Mutational analysis of a nanobody designed against an MBL fold metallo-hydrolase

The target was an MBL fold metallo-hydrolase from Hyphomicrobiales. The site lay mainly in its C-terminal portion, where a helix bearing acidic and hydrophobic side chains adjoined several short strands and their connecting loops. The binder was a 113-residue nanobody (VHH). All structures and binding outcomes described here were computed, not measured.

Target sequence: MKLTWFGNTTFRIHTGGQIVVVDAGAAPKRIDANELVSGADHVIGLNGNRKVTELPAWKPRPRQRLLDAGEQVRPVEVWSAAPDCLLIDADEDMPLLLIAGSVPQLGRWAEKTVIVIVGQTLAQRVERLVDIALPRLIALAGDDDELDRAFAKLQHKLDGASLIALEPGLAVEV

Starting nanobody sequence: DVQLVESGGGLVQPGGSLRLSCAASESIAGIIALAWYRQGPGEQRELVAVILQNGMEVYADSVKGRFTISRDNAKNMVYLLMSNLRPEDTAVYYCNRQGHKPWGQGTQVTVSS

Here is the predicted structure of the unmutated complex.
């Protein structure tokens, strides 16, 4: 998948052959709104009226695309799970959990998931997260002071977990 | 505190290749995220690639498929293999841990015809 954080809670996500833009209206003023949403298959709010799931019981849908000649790509699935918490699942990619609020309860699926923590108190929320799950990757989106504090605090504590910092406007392949 | 020293920069023609090296003063085996960054003229420093403790590689979209990051924990080395170089890759390249403020001198890469 490809992931770009634009600041605040604004993301552009390429997953399952589709483009999801989250919180386009929250983008910093310097971001061109037309470019941000250009080619997007889904433009959604972090909080919105959509299907809800209980994360501990959630399961990825059965995979269906890779070996079928001529099959079209199924739409990504998006759930609201808790306040300021968004789960995205697509064929042929890891699930993505976006956390802008408190770290929720998780299921075993979290071990195969990219989890993005955005905003404030990043170090505290990463500690909470690693206490309950060991994700495939933790990506942090916050200001420099929050990122510096998080890496300094966690440098020798993350056995088996992977942690990266995102940079505003920089697309990364995960 | 681990010190990281960059080397291997130089002048190269478009389409050429270079391998950058980053020598650590002590063990890198426990470092979560080792990264290459670059800073072009008049630009802010930006992430190029990250190699995680478990060997996972993360790339900036602009270099994906052209650059390869690697680490050798036994030699305390981080590498950046740059292929199919372009004039816009001209920059000072830095090796560092993510979330660490002290920067080395970097190594200059110049891509010019």
């Amino acid at each position: 998948m490809k992931l770009t954080w634009f600041g605040n809670t604004t993301f552009r996500i390429h997953t399952g052959g589709q483009i999801v833009v989250v919180d386009a209206g929250a983008a910093p003023k310097r971001i061109d709104a037309n470019e941000l949403v250009s080619g997007a298959d889904h433009v959604i709010g972090l909080n919105g009226n959509r299907k809800v799931t209980e994360l501990p019981a959630w399961k990825p849908r059965p995979r269906q695309r890779l070996l079928d000649a001529g099959e079209q790509v199924r739409p990504v699935e998006v759930w609201s799970a808790a306040p300021d918490c968004l789960l995205i699942d697509a064929d042929e990619d890891m699930p993505l959990l976006l956390i802008a609020g408190s770290v929720p309860q998780l299921g075993r699926w979290a071990e195969k998931t990219v989890i993005v923590i955005v905003g404030q108190t990043l170090a505290q929320r990463v500690e909470r997260l690693v206490d309950i799950a060991l994700p495939r990757l933790i990506a942090l989106a916050g200001d420099d002071d929050e990122l510096d504090r998080a890496f300094a605090k966690l440098q020798h504590k993350l056995d088996g977990a992977s942690l990266i910092a995102l940079e505003p406007g920089l697309a990364v392949e995960v | 505190d681990v010190q990281l020293v960059e080397s291997g920069g130089g002048l190269v023609q478009p389409g050429g290749s270079l391998r950058l090296s980053c020598a650590a003063s002590e063990s890198i085996a426990g470092i979560i995220a080792l990264a290459w960054y670059r800073q072009g003229p008049g630009e802010q420093r930006e992430l190029v690639a990250v190699i995680l403790q478990n060997g996972m590689e993360v790339y900036a979209d602009s270099v994906k498929g052209r650059f390869t990051i690697s680490r050798d924990n036994a030699k305390n080395m981080v590498y950046l293999l740059m292929s199919n170089l372009r004039p816009e890759d001209t920059a000072v390249y830095y090796c560092n841990r993510q979330g660490h403020k002290p920067w080395g001198q970097g190594t200059q890469v110049t891509v010019s015809s």

Residues were numbered sequentially along each chain, without an antibody numbering scheme, and all mutations were in the nanobody. In the starting model, Ile32 of CDR1 rested against target Gln155, Leu158 and Leu163. CDR2 lay along the target's strands, with Leu52 and Val58 both touching target Ile164. In CDR3, Gln98 hydrogen-bonded to the backbone of target Ala165, and Lys101 paired with target Asp148. This design served as the current lead at the outset, and each variant was made from, and compared with, the lead of the time.

Binding affinity following Ile31Phe, Asn54Trp and Gln98Tyr was predicted to be far lower. In the lead, Ile31 only grazed target Gln155, Asn54 hydrogen-bonded to target Ser162, and Gln98 fitted against target Phe151, Ile164 and Ala165. The variant could not be placed reliably on the target. Large aromatic rings may have disrupted the hydrogen bonds at positions 54 and 98, although the three effects could not be separated.

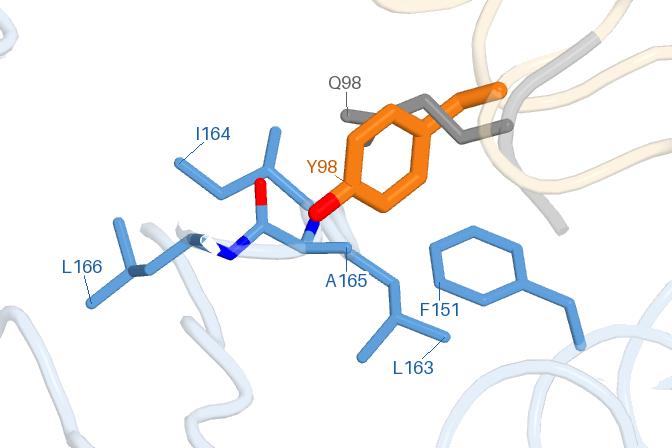
Gln98Tyr is overlaid on the earlier pose near target Phe151, Ile164 and Ala165, with the old side chain gray, the new one orange and target residues blue. These views use one predicted model apiece and draw its polar contacts as dashes; only those that persist from model to model count as bonds in the text.

In terms of predicted binding, Met56Phe, Arg97Lys and Gly99Phe made the nanobody far inferior to the current lead. Met56 of CDR2 had contacted target Leu137, while in CDR3 Arg97 brushed target Gln155 and Gly99 brushed target Asp148 and Phe151. No dependable complex emerged. A ring in place of glycine may have crowded the target helix or altered the loop's shape.

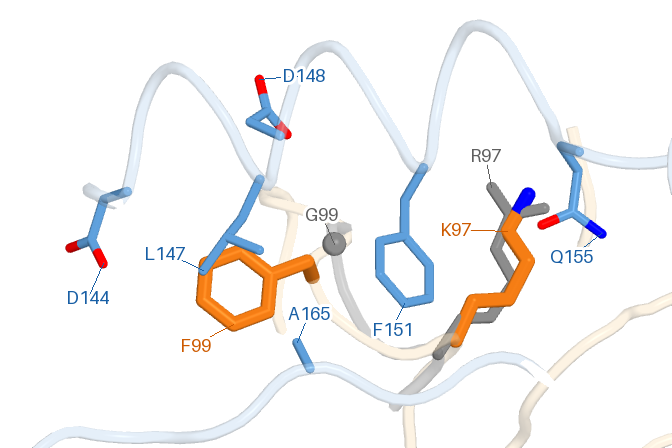
Gly99Phe and Arg97Lys are shown with target Asp148, Phe151 and Gln155.

With Val58Glu, binding was expected to decrease relative to the current lead. The valine had sat against the hydrophobic target residues Ile164 and Val172. The variant docked differently, with Glu58 touching target His42 and hydrogen-bonding to the backbone of target Val43. Burying a carboxylate among aliphatic side chains is costly, which probably disfavored the original arrangement.

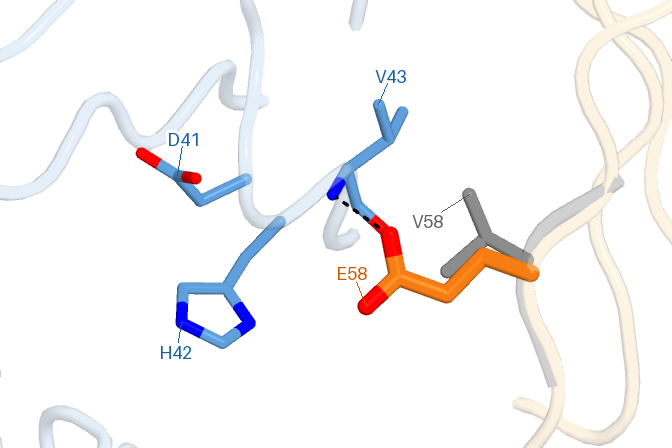
Val58Glu is shown near target Asp41, His42 and Val43, with the earlier binder overlaid on the variant's pose.

Once Gly30Lys, Ile32Glu and Tyr59Lys were made, the modelled interaction was severely undermined. Gly30 and Tyr59 had used their backbones to hydrogen-bond to target Gln155 and Glu173, respectively, whereas Ile32 lay against two target leucines. The variant had no well-defined binding mode. A charge at the hydrophobic position 32 was a plausible cause, but was not tested alone.

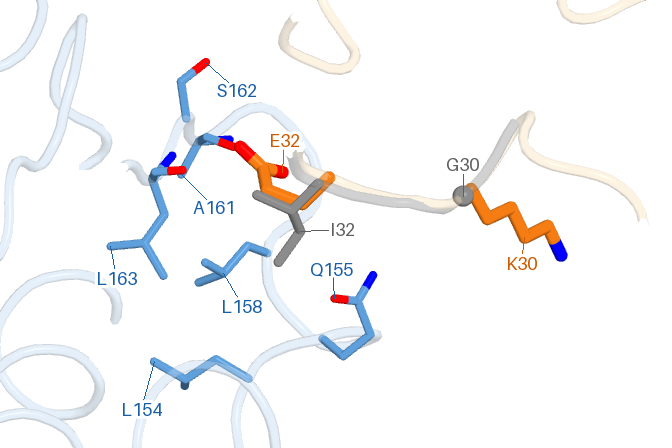
Ile32Glu and Gly30Lys are overlaid on the earlier pose beside target Gln155, Leu158 and Leu163.

The next variant combined Gly30Met, Ile32Gln and Gln98Val, and was predicted to be a much looser binder than the current lead. Its position on the target remained uncertain. Glutamine would put a polar amide beside target Leu158 and Leu163, and a valine side chain could not reproduce the hydrogen bond from Gln98 to target Ala165. Either change may have contributed.

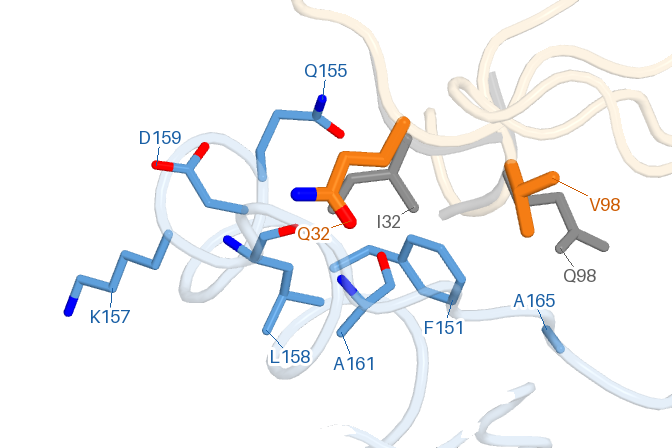
Ile32Gln and Gln98Val are overlaid on the earlier pose near target Phe151, Leu158 and Ala165.

The computed affinity conferred by Gly30Ser, Gln98Tyr and His100Arg trailed that of the current lead by a wide margin. His100 of CDR3 had made no consistent target contact, and no new contacts could be assigned with confidence. Tyrosine had now replaced Gln98 in two poor variants, suggesting, without proving, that it was ill suited to the space beside target Phe151 and Ala165.

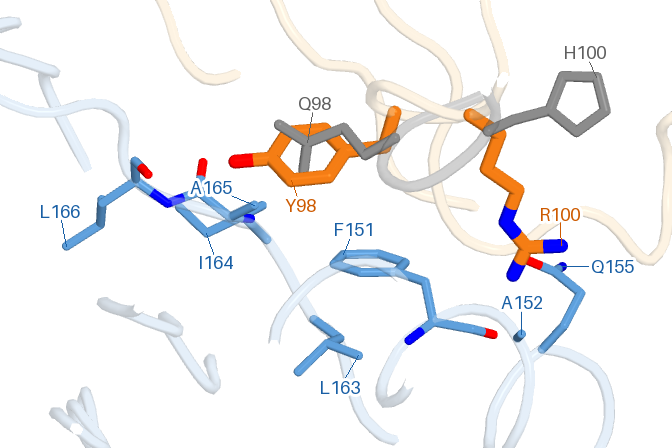
Gln98Tyr and His100Arg are overlaid on the earlier pose near target Phe151, Gln155 and Ala165.

Predicted affinity following Val58Phe, Gln98Asn and His100Arg turned out far lower, and no reliable complex was obtained. Asparagine retains the amide of glutamine but is one methylene shorter, so it may have fallen short of the target Ala165 backbone. Phenylalanine might equally have been too large for the valine's place beside target Ile164 and Val172.

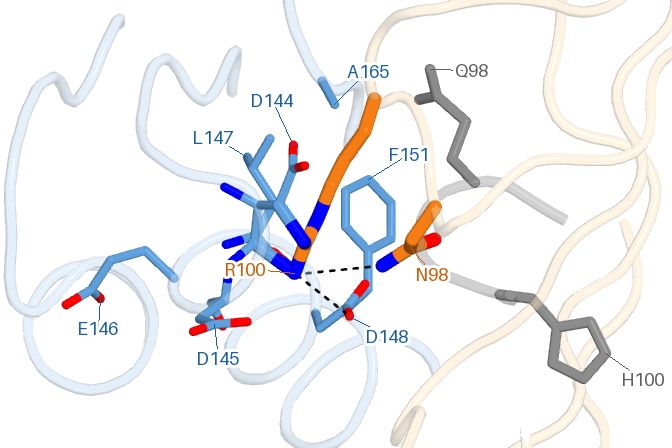
Gln98Asn and His100Arg are shown with target Asp148, Phe151 and Ala165.

For binding the target, Ile31Ser, Met56Trp and Lys101Phe were predicted to make the nanobody greatly inferior to the current lead. The mutations removed the charge that paired with target Asp148, added bulk beside target Leu137 and shortened a marginal CDR1 side chain. Because the variant did not dock convincingly, the contribution of the lost salt bridge remained conjectural.

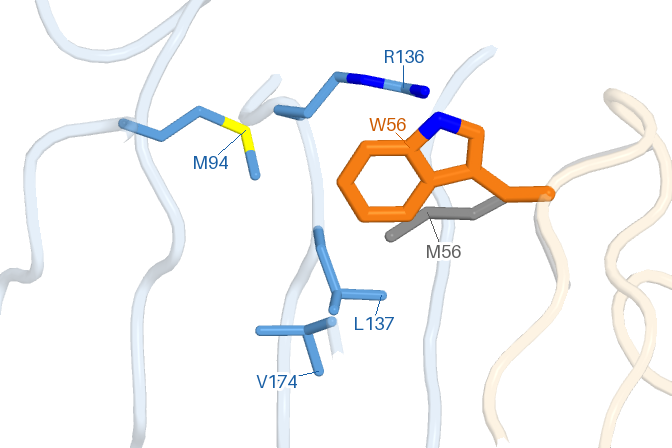
Met56Trp is overlaid on the earlier pose near target Arg136, Leu137 and Val174.

With Leu52Lys alone, binding was expected to fall sharply relative to the current lead. Leu52 had pressed against Ser162 and Ile164 on a target strand, and the lysine variant found no clear placement. A long, charged side chain probably had neither room nor an acidic partner there, and nearby target Arg136 may have added repulsion.

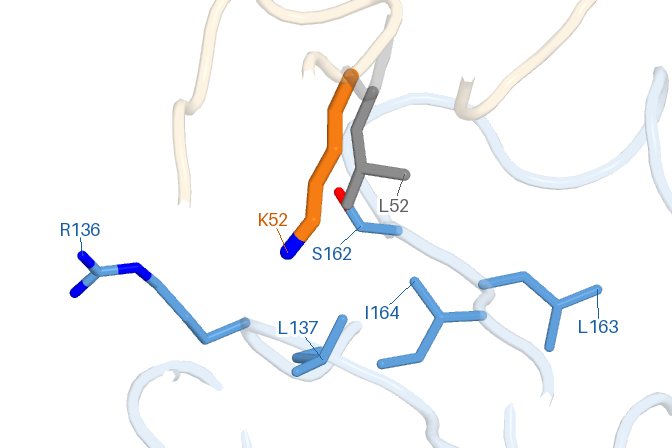
Leu52Lys is shown with target Arg136, Leu137, Ser162 and Ile164.

Once Val58Leu was made, the predicted interaction was greatly weakened. No trustworthy contacts replaced those of the valine with target Ile164 and Val172. Since leucine is also hydrophobic, this result and that of Val58Glu together suggested a need for both a nonpolar surface and a compact shape, with the β-branching of valine perhaps also supporting the local strand.

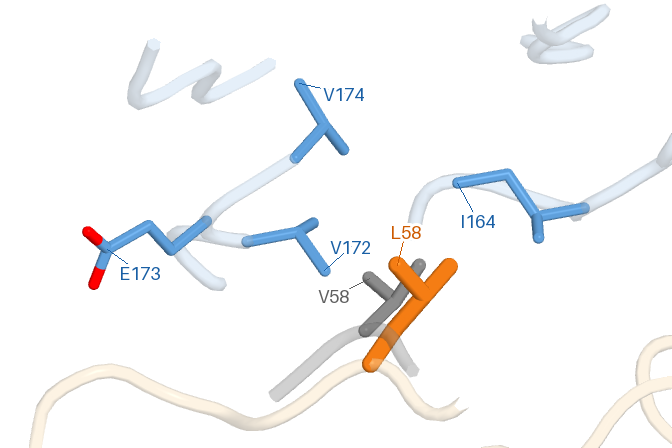
Val58Leu is shown with target Ile164, Val172 and Val174.

The next variant combined Gly30Ala, Tyr59Ser and Lys101Arg, and was predicted to be a much tighter binder than the current lead. Ala30 and Ser59 preserved the backbone hydrogen bonds to target Gln155 and Glu173. Whereas Lys101 had paired only with target Asp148, Arg101 formed salt bridges with both Asp145 and Asp148 on the target helix. The broad guanidinium group offered a plausible explanation, but alanine may also have stiffened CDR1, and no single mutation could be credited. All three were carried forward in the new lead.

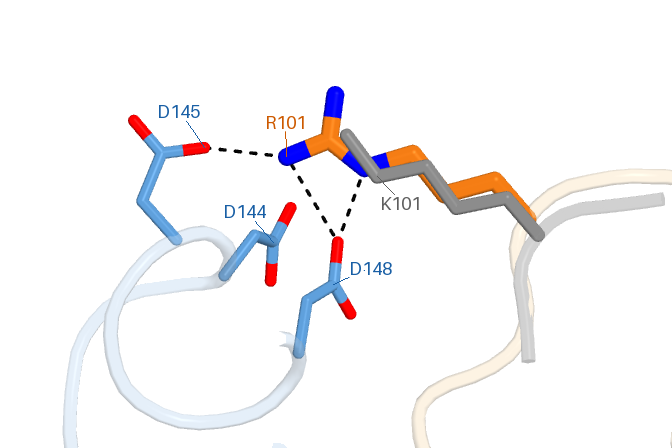
Lys101Arg is shown with target Asp144, Asp145 and Asp148.

In terms of modelled binding, Leu52Phe left the nanobody far inferior to the current lead. The leucine's contacts with target Ser162 and Ile164 gave way to an ill-defined complex. As both a charged and an aromatic replacement had fared badly, limited space seemed a likelier common cause than polarity.

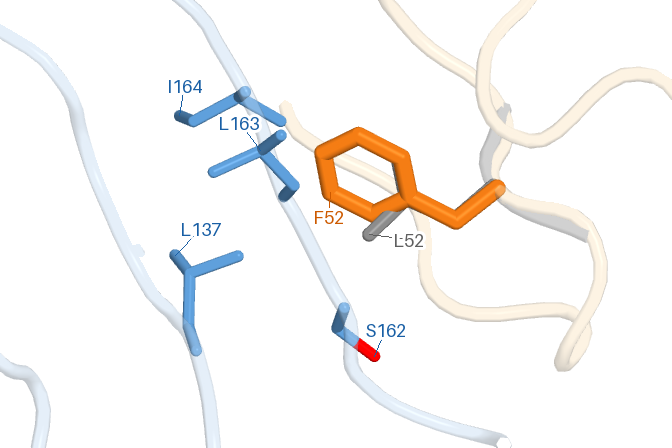
Leu52Phe is overlaid on the earlier pose near target Leu137, Ser162 and Ile164.

With Ser59Glu, binding was expected to decrease steeply relative to the current lead. The backbone-to-backbone hydrogen bond with target Glu173 persisted, so the contacts alone did not explain the loss. Repulsion between the two glutamates was a reasonable inference, consistent with the uncharged tyrosine and serine both having been accommodated here.

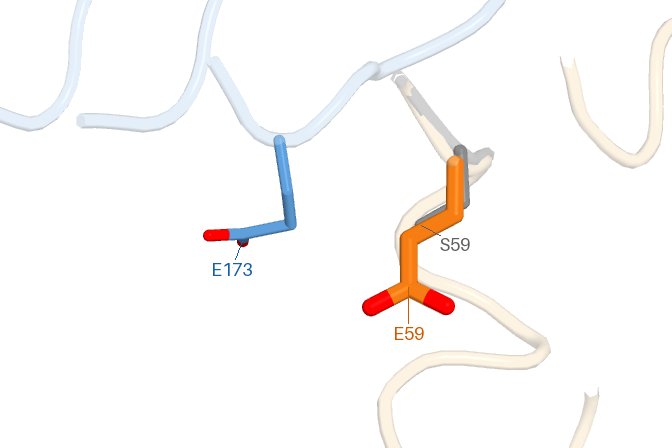
Ser59Glu is shown with target Glu173.

Once Arg101Tyr was made, the computed interaction was badly undermined. The salt bridges to target Asp145 and Asp148 disappeared, and the nanobody adopted another pose, in which Tyr101 touched target Ala26. This single mutation suggested that a positive charge facing the acidic end of the helix helped to hold the binder in place.

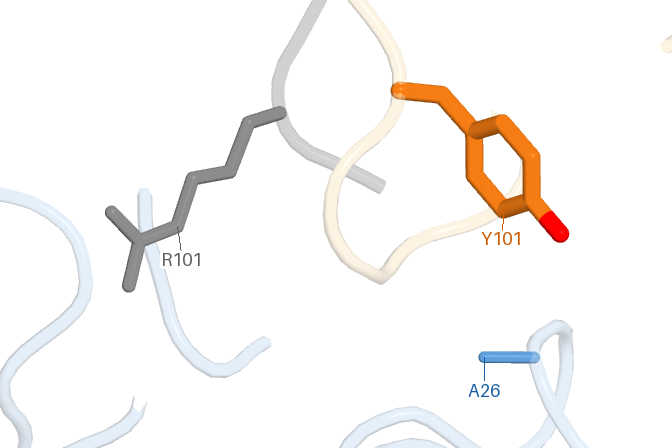
Arg101Tyr is shown beside target Ala26, with the earlier binder overlaid on the variant's pose.

Leu52Phe, Val58Pro and Arg101Tyr were evaluated together, and the result was modelled as a far looser binder than the current lead, with no credible docking geometry. Two of these mutations had already been unfavorable individually. Proline, which lacks a backbone amide hydrogen, may additionally have distorted the CDR2 segment running alongside target Val172 and Glu173.

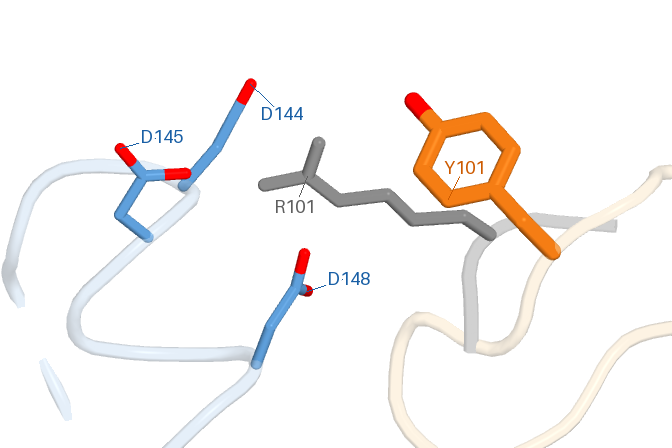
Arg101Tyr is overlaid on the earlier pose near target Asp144, Asp145 and Asp148.

Binding affinity following Asn54Thr was predicted to be higher. Threonine kept the hydrogen bond from this CDR2 position to target Ser162 and added close contacts with target Gly160, Ala161 and Ser162. Binder Leu52 also gained contact with target Leu163. A hydroxyl and a methyl group on one short branch probably allowed hydrogen bonding together with a closer fit to the small residues of this target loop. The variant became the current lead.

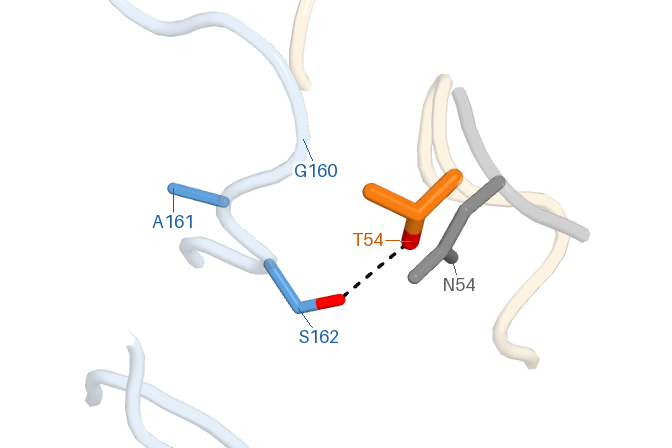
Asn54Thr is shown with target Gly160, Ala161 and Ser162.

For predicted target binding, Ile32Ala, Gln53Ile and Thr54Lys made the nanobody much poorer than the current lead. By this stage Ile32 touched target Phe151, Leu154, Gln155, Leu158 and Leu163, while Gln53 only skimmed target Leu158. The variant could not be positioned with confidence. Alanine probably left the hydrophobic patch underfilled, and lysine may have spoiled the fit at target Ser162, but these effects were not separated.

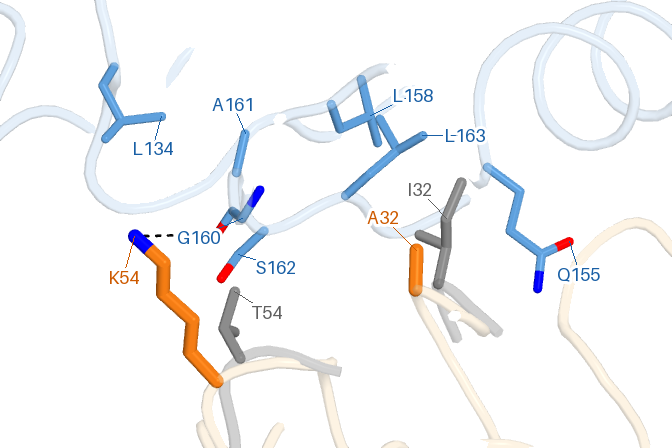
Ile32Ala and Thr54Lys are shown with target Leu158, Gly160, Ser162 and Leu163.

The predicted affinity conferred by Leu52Ala exceeded that of the current lead. Leucine had contacted target Ser162, Leu163 and Ile164, whereas alanine touched only Ser162, and the surrounding contacts rearranged. Binder Ala33 and Val50 now reached target Ile164, which binder Val58 no longer touched, and binder Met56 exchanged target Leu137 for Ser162. Removing bulk may have let the two surfaces settle closer together, in keeping with the poor results for lysine and phenylalanine. The mutation was retained.

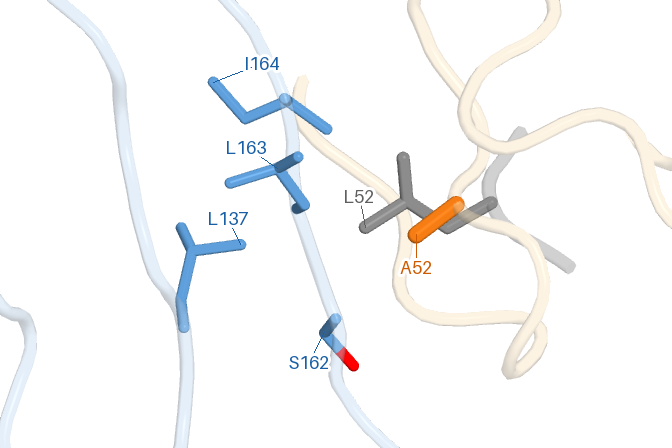
Leu52Ala is shown with target Leu137, Ser162, Leu163 and Ile164.

This last variant was the best design overall. It carried Gly30Ala, Leu52Ala, Asn54Thr, Tyr59Ser and Lys101Arg, and was predicted to bind far better than the starting nanobody, through a confidently modelled interface.

Final nanobody sequence: DVQLVESGGGLVQPGGSLRLSCAASESIAAIIALAWYRQGPGEQRELVAVIAQTGMEVSADSVKGRFTISRDNAKNMVYLLMSNLRPEDTAVYYCNRQGHRPWGQGTQVTVSS

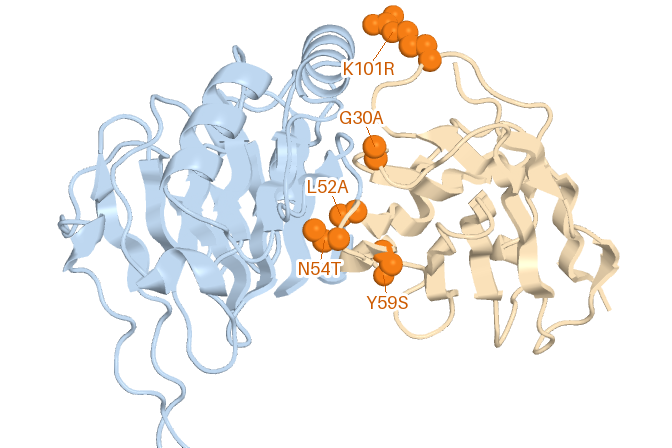
The whole final complex is shown with the target pale blue, the binder pale orange and the side chains that differ from the start as orange spheres.

Taken together, the predictions favored a binder that engaged both the target's helix and its strands. On the helix side, they favored a substantial aliphatic residue such as isoleucine at position 32, against target Phe151, Leu154, Leu158 and Leu163, and glutamine at position 98 to reach the target Ala165 backbone, although both positions were varied only in combinations. Position 101 called for a positive charge, with arginine in the best designs. Its salt bridge to target Asp148 persisted in the final model, while that to Asp145 did not.

Along the strands, the predictions favored compact CDR2 side chains: alanine at 52, threonine at 54 beside target Ser162, and valine at 58, which finally lay against target Leu137, Val172 and Val174. Backbone hydrogen bonds from binder positions 30, 47, 59 and 61 to target Gln155, Glu167, Glu173 and Ala171, respectively, supported this arrangement, as did salt bridges from framework Asp61 and Lys64 to target Lys2 and Glu173. The predictions disfavored long or aromatic side chains at 52, a charge or even modest extra bulk at 58, an acidic residue at 59 and loss of the charge at 101. Less conclusively, they also argued against a polar or small residue at 32 and against replacing Gln98.